A site that mixes aliphatic and aromatic side chains with charged and amide groups poses a double problem: a binder must cover nonpolar surface without stranding polar groups away from water. The site here belonged to the delta subunit of retinal rod rhodopsin-sensitive cGMP 3',5'-cyclic phosphodiesterase, and the binder was a 73-residue minibinder. Nothing was measured, and all structures and binding effects came from a model.

Target sequence: MSSDEDRAKEILKGFRLNWMNLRDAESGKVLWQGTDDLSMPEVEHEARVPKKILKCKAVSRELNFSSAEQMEKFRLEQKVYFKGQCLEEWFFEFGFVIPNSTNTWQSLIEAAPESQMMPANVLTGNVVIETKFYDDELLVSTSKVRLFYV

Starting binder: GRRRDPPGGFYVDADNPEKMAVQAEGFAEAYAEDTAGMSREEAAAFLREVVPGMLDPEDEREFVRLILDELFQ

Folding the sequences together gives this model.
Amino acid sequence: MSSDEDRAKEILKGFRLNWMNLRDAESGKVLWQGTDDLSMPEVEHEARVPKKILKCKAVSRELNFSSAEQMEKFRLEQKVYFKGQCLEEWFFEFGFVIPNSTNTWQSLIEAAPESQMMPANVLTGNVVIETKFYDDELLVSTSKVRLFYV
Amino acid sequence: GRRRDPPGGFYVDADNPEKMAVQAEGFAEAYAEDTAGMSREEAAAFLREVVPGMLDPEDEREFVRLILDELFQ
């Protein structure tokens, strides 16, 4: 039992992911929006996203979260799995989080050239995004989302 | 991994045999219905049209072979 485990538990207790959208960065059109708290651990979440998202050159992710606890360097590490194999790892940093705040965090996700992309029907149901939520080096939560391209 | 890696990019990794085998399994599952009733030669021709076009010829042949092995096992 460590003070780090207690601190992570306190941060998680006061944390919520309120909503998220995925927007075509070129057109500004919202392609997908979810209000489930996809940061919740212990279950594999599911998300059904439109196939056309795979054709965007870049996707703007807008993530709205609330935190009761102060965080010094809130950040994400995300691994993209295909049928259990890690294909990519992404890193995003928000930074300082004011206690009892609600924030919108915009991140840009650039896509590979379309000619290199596996087809939606190969990807659907086989892609799991594992997200680790950190305050600096302190792991707060690990969550998993399985993607379906519809 | 560096941030420069394409985010959301799910491409065939020809330099990693373990990943390539798993990806071939996914293609076999996805195209099992489309290739049902085809000979191995007919399925190979079909698969060359659906695999990513950026593979060099040797890698394409190996990837298609892996898919065919899954389909015709």
């Amino acid at each position: 039992m460590s003070s780090d485990e207690d601190r992570a538990k306190e941060i998680l207790k006061g944390f919520r992911l309120n909503w998220m959208n995925l927007r075509d960065a070129e057109s500004g059109k919202v392609l997908w929006q979810g209000t489930d708290d996809l940061s919740m651990p212990e279950v594999e979440h599911e998300a059904r996203v439109p196939k056309k998202i795979l054709k965007c050159k870049a996707v703007s992710r807008e993530l709205n979260f609330s935190s009761a606890e102060q965080m010094e360097k809130f950040r994400l590490e995300q691994k993209v799995y295909f049928k259990g194999q890690c294909l990519e790892e992404w890193f995003f940093e928000f930074g300082f989080v004011i206690p009892n705040s609600t924030n919108t965090w915009q991140s840009l996700i650039e896509a590979a050239p379309e000619s290199q992309m596996m087809p939606a029907n190969v990807l659907t149901g086989n892609v799991v995004i594992e997200t680790k939520f950190y305050d600096d080096e302190l792991l707060v939560s690990t969550s998993k989302v399985r993607l379906f391209y519809v | 991994g560096r941030r420069r890696d394409p985010p959301g990019g799910f491409y065939v990794d020809a330099d990693n045999p373990e990943k390539m085998a798993v990806q071939a399994e996914g293609f076999a599952e996805a195209y099992a219905e489309d290739t049902a009733g085809m000979s191995r030669e007919e399925a190979a021709a079909f698969l060359r049209e659906v695999v990513p076009g950026m593979l060099d010829p040797e890698d394409e042949r190996e990837f298609v072979r892996l898919i065919l092995d899954e389909l015709f096992q």

Each variant changed the binder and was compared with the current lead, initially the starting design.

G1I+R3K left predicted affinity essentially unchanged. Binder position 1 had no steady contact before or after. R3 had packed against target W90 and F91, whereas lysine only grazed W90, suggesting that this packing contributed little.

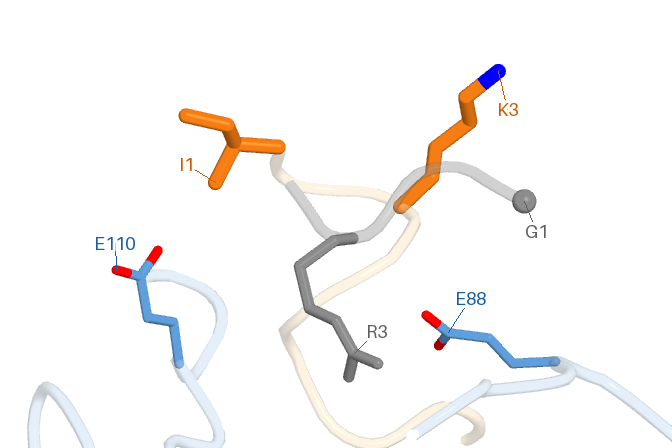
R3K and G1I near target E88 and E110, with old side chains gray, new ones orange and target residues blue. The close-ups each come from a single predicted structure, whose polar contacts are dashed; the text counts only contacts that most of the models share.

P7E+G8R+E29N gave a large predicted loss. The model could not place this variant reliably. Binder P7 had lain against target E110, and E29 had formed a salt bridge with target K83. Introducing a like charge and removing an ion pair could both have hurt.

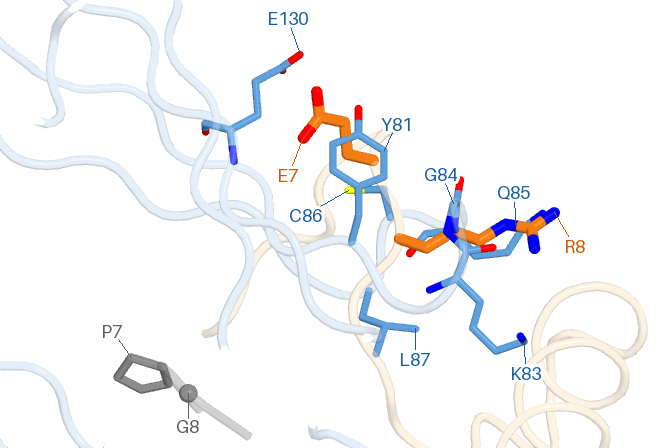
G8R and P7E overlaid on the earlier pose, with target Y81, K83, L87 and E130.

R3K+F10Y+E25K was far inferior by the score, and its binding mode was uncertain. Binder F10 had sat among nonpolar target V80, M117, L123 and V127, and E25 against target K83. With R3K previously tolerated, the added hydroxyl or a lysine facing a lysine seemed likelier causes.

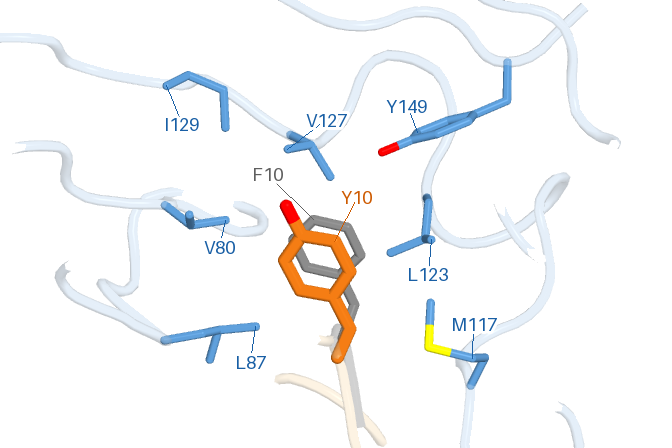
F10Y with target V80, L87, M117, L123 and V127.

R3M+P6I+F10N+E29R was predicted to destabilize the complex severely. No dependable structure emerged. Asparagine probably suited the hydrophobic surroundings of binder F10 poorly, and E29R reversed the charge facing target K83, but neither effect was isolated.

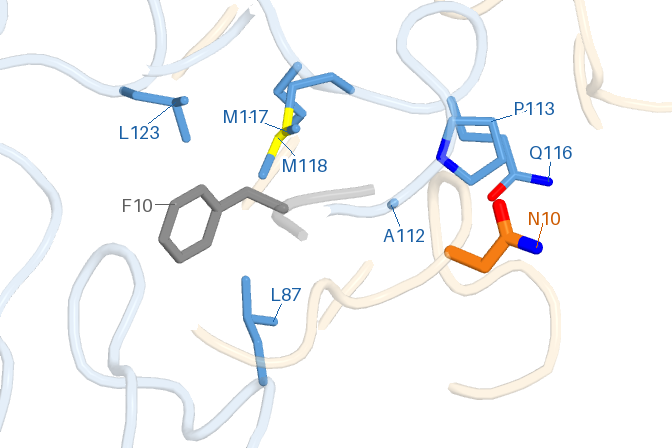
F10N overlaid on the earlier pose, with target L87, M117, M118 and L123.

K19R+Q23I produced a predicted gain and became the current lead. Binder K19 had hydrogen-bonded to the backbone of target C86; arginine bonded to that of L87 instead and retained packing on its side chain. Isoleucine, like glutamine, contacted target F82 and M118, plausibly a better match for these nonpolar partners.

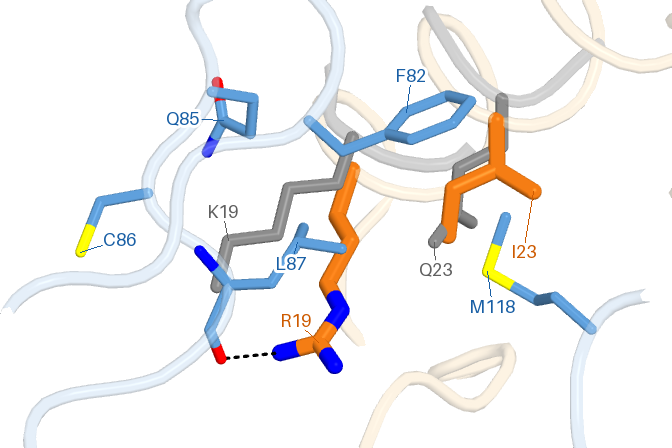
Q23I and K19R with target F82, Q85, C86, L87 and M118.

P6L+F10Y+V50I made no appreciable difference to predicted affinity and was not kept. Binder position 6 lost its contact with target W90, and position 50 remained marginal. Tyrosine gave up the hydrophobic packing of F10 and only brushed target L87 and Q116. The contacts did not explain why this cost nothing overall.

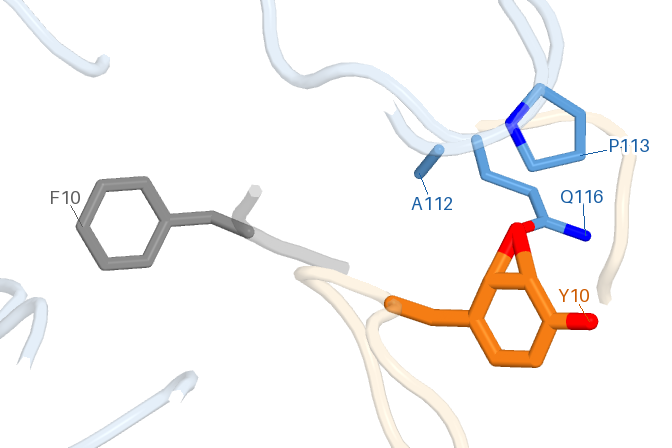
F10Y with target A112, P113 and Q116, the old binder overlaid on the new pose.

With R3M+Y11W+V22L+E29L, predicted affinity decreased sharply. The variant's position on the target was unresolved. The changes removed the side chains of binder R3, which had engaged target W90 and F91, and E29, the partner of target K83. They also enlarged two contacting residues, so no single cause could be assigned.

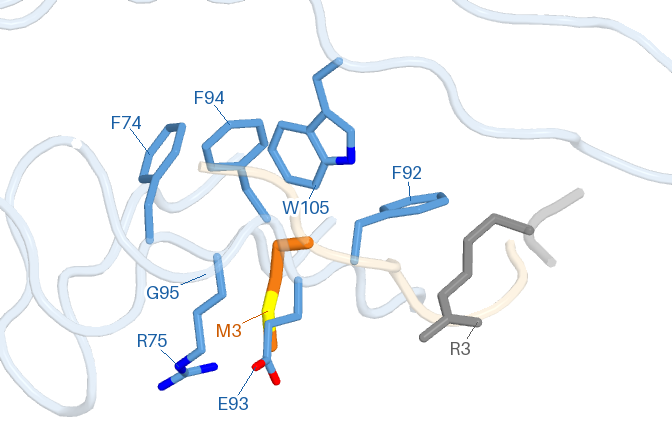
R3M overlaid on the earlier pose, with target F74, R75, F92 and W105.

R3W+P7K+R19W+V50M was inferior by the score. Binder W3 and W19 still packed on the target, but the hydrogen bonds to the backbones of target F91 and L87 were gone. Position 7 exchanged target L147 for A112, while position 50 stayed peripheral. Aromatic bulk apparently did not make up for what was lost.

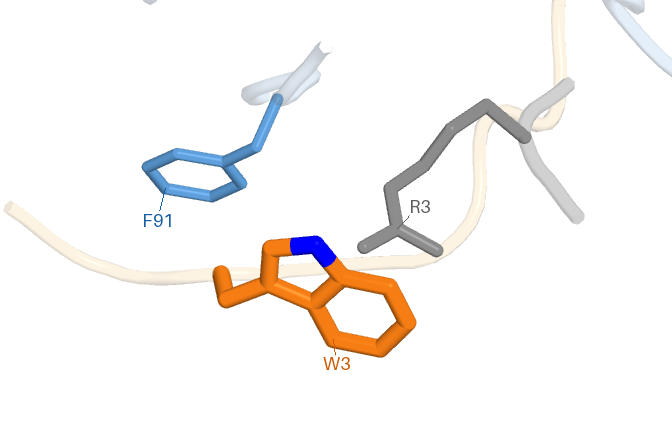
R3W with target F91, the old binder overlaid on the new pose.

P7M+G8Y was predicted to stabilize the complex, and both changes were carried forward. Methionine packed against target W90 and I109, where proline had contacted L147. Binder G8 had hardly reached the target, but tyrosine met target I53, L54 and V59. The larger side chains probably buried hydrophobic surface that the loop had left unused.

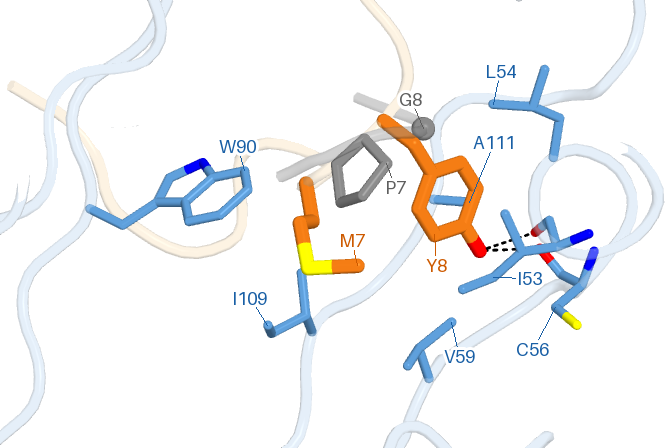
G8Y and P7M with target I53, L54, V59, W90 and I109.

Predicted affinity increased with P6Y+F10I+V22L+I23Y, which became the current lead. Binder P6 had rested on target A111 and A112; tyrosine packed on target V59, I109, A111 and M117 and hydrogen-bonded to the I53 backbone. Binder I10 contacted target F82, L87, M118 and L123 and formed a backbone hydrogen bond with M118.

On the first helix, binder L22 kept the contacts of valine, and Y23 added target L87. The unchanged binder M7 also gained target Q78, F92 and I129, suggesting that the loop had seated more fully through the combined changes.

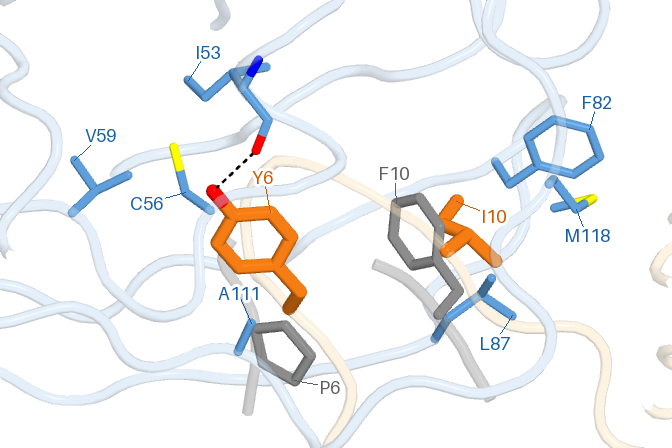
F10I and P6Y with target I53, V59, F82, L87, A111 and M118.

A large predicted loss followed L22F+F27D+L55A. The model gave no trustworthy pose. Binder F27 had covered target M118, P119 and V122, a nonpolar patch where aspartate would be expected to fit badly. Phenylalanine at position 22 might also have crowded target F82, K83 and Q85.

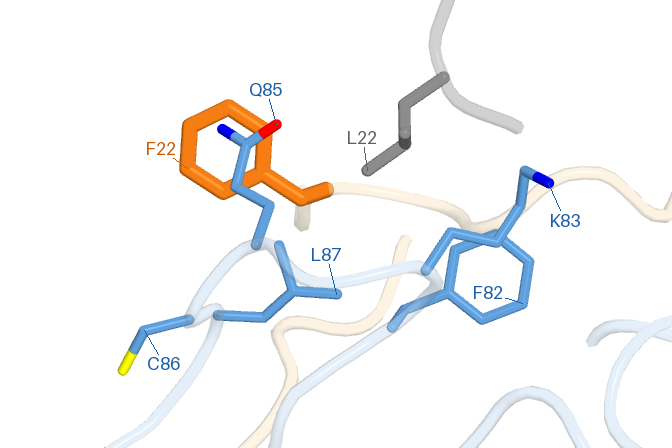
L22F overlaid on the earlier pose, with target F82, K83, Q85 and L87.

R2Q+E29L was predicted to destabilize the complex. Binder position 2 had no steady contact in either form, whereas leucine at position 29 lost the salt bridge and scarcely reached target K83. Despite small contact shifts elsewhere, this was the clearest suggestion that the ion pair mattered.

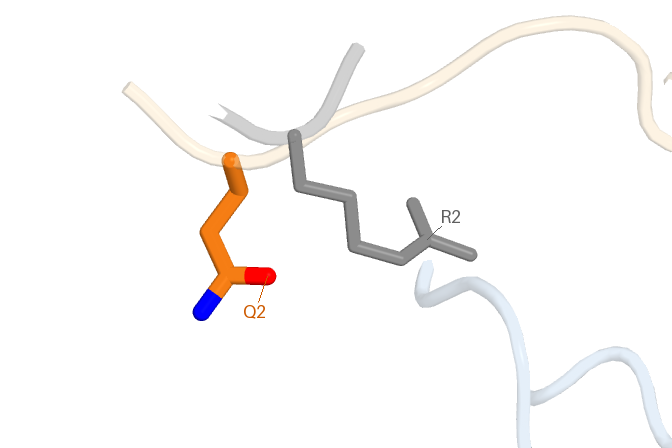
R2Q, the old binder overlaid on the new pose, with no target residue close enough to draw.

Y11M+V51I+P52A was superior by the score and replaced the current lead. Binder Y11 had hydrogen-bonded to the target A112 backbone and packed on A112, Q116 and M117; methionine packed on S115 and M117. Binder position 51 stayed off the interface, while the A52 backbone hydrogen-bonded to target Q116, possibly through the amide hydrogen that proline lacks. Binder M54 gained target P119, although V12 lost its backbone bond to Q116.

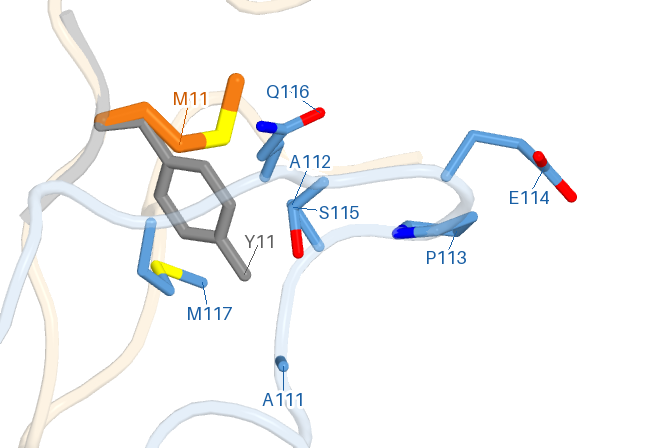
Y11M with target A112, S115, Q116 and M117.

For I10V+M11E+E29R+Y31F, predicted affinity fell steeply. No reliable arrangement was found. The changes shortened binder I10, put a charge where M11 had met target M117, reversed the charge opposite target K83 and removed the hydroxyl of Y31, which had hydrogen-bonded to target N121. Any of these could have contributed.

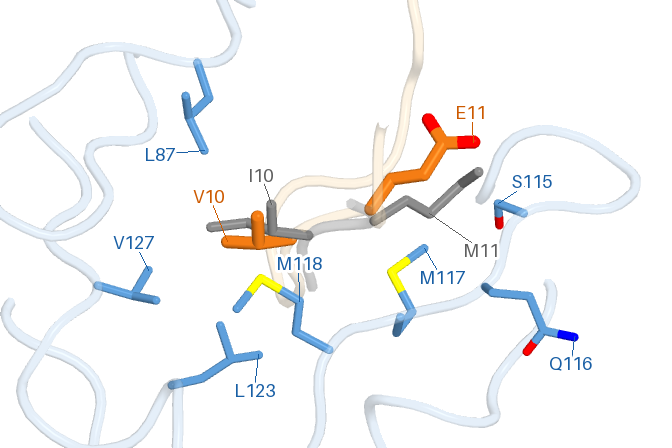
I10V and M11E with target L87, Q116, M117, M118 and L123.

R4N+Y8E+G26I also gave a large predicted loss, with the pose left in doubt. In the current lead, binder Y8 packed on target L22, I53, V59, I109 and I129, where burying a carboxylate would probably be costly. Binder R4 had packed on target W90, and G26 had lain near target F82, K83 and V122, perhaps with too little room for isoleucine.

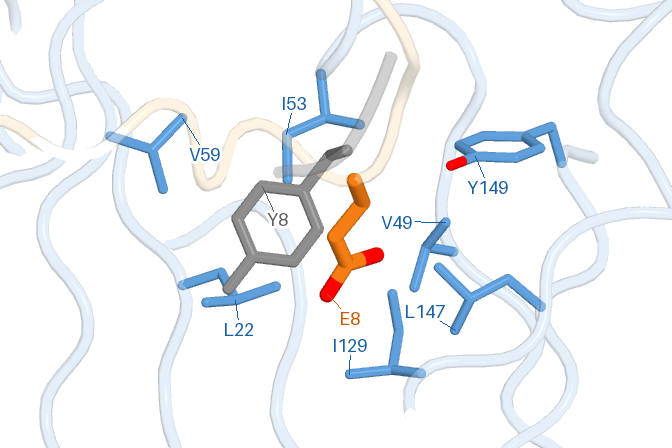
Y8E with target L22, I53, V59, I129, L147 and Y149.

Y6L+M11T+A30T was predicted to destabilize the complex strongly. Leucine kept some packing but lost the tyrosine's hydrogen bond to target I53 and its contacts with I109 and M117. Binder T11 still touched target M117, and T30 retained target N121 and V122. Binder D5 lost its backbone bond to target A112, and a new salt bridge between binder R3 and target E110 apparently did not compensate.

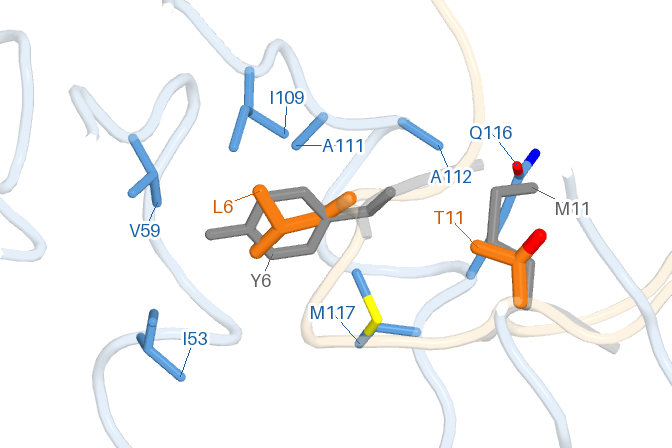
Y6L and M11T with target I53, V59, I109, A111 and M117.

R4K+D5F+Y6M was far inferior by the score. Binder K4 only skimmed target W90 and its neighbors. F5 packed on target A111 and M117 but lacked the backbone bonds of D5 to target E88 and A112. Methionine at position 6 lost the I53 hydrogen bond and moved to target Q78, W90 and F92, the partners of binder M7, suggesting that the loop had slipped out of register.

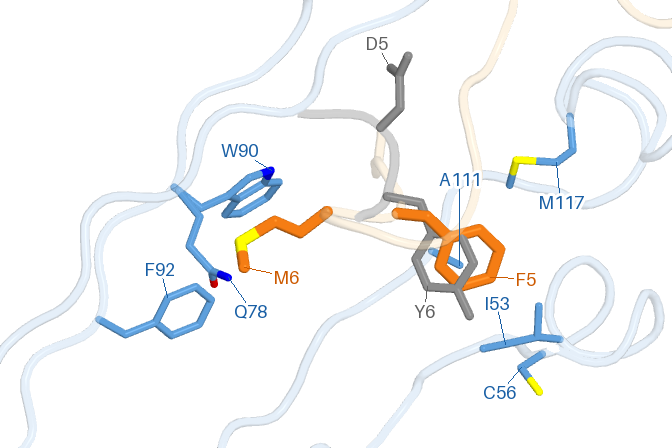
Y6M and D5F with target I53, Q78, W90, F92, A111 and M117, the old binder overlaid on the new pose.

The best design overall carried P6Y+P7M+G8Y+F10I+Y11M+K19R+V22L+Q23Y+V51I+P52A. It showed a large predicted gain over the starting design, and its interface was modelled with confidence.

Final binder: GRRRDYMYGIMVDADNPERMALYAEGFAEAYAEDTAGMSREEAAAFLREVIAGMLDPEDEREFVRLILDELFQ

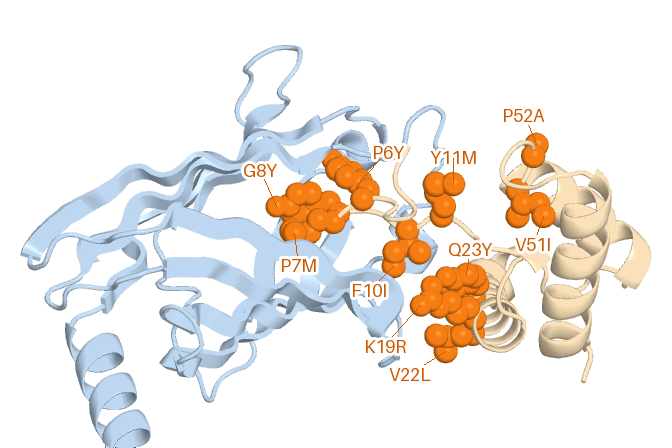
The final complex, with the target pale blue, the binder pale orange and side chains that differ from the start as orange spheres.

Although no change was tested alone, the predictions favored a loop with large, uncharged side chains at binder positions 6 to 8. Tyrosine at 6 combined packing with a hydrogen bond to target I53, methionine at 7 met target W90, F92 and I129, and tyrosine at 8 covered the aliphatic cluster around target V59. Nonpolar I10 and M11 extended this surface to target M117, M118 and L123, with backbone hydrogen bonds from binder D5, I10 and A52 to the target.

On the first helix, the favored designs placed hydrophobic L22, Y23 and F27 against target F82, M118 and V122. Their polar anchors were binder R19 to the target L87 backbone, E29 to target K83 and Y31 to target N121. The predictions disfavored variants that put charges on the nonpolar patches, removed the acid facing target K83, or replaced the tyrosine at binder position 6 with leucine or methionine.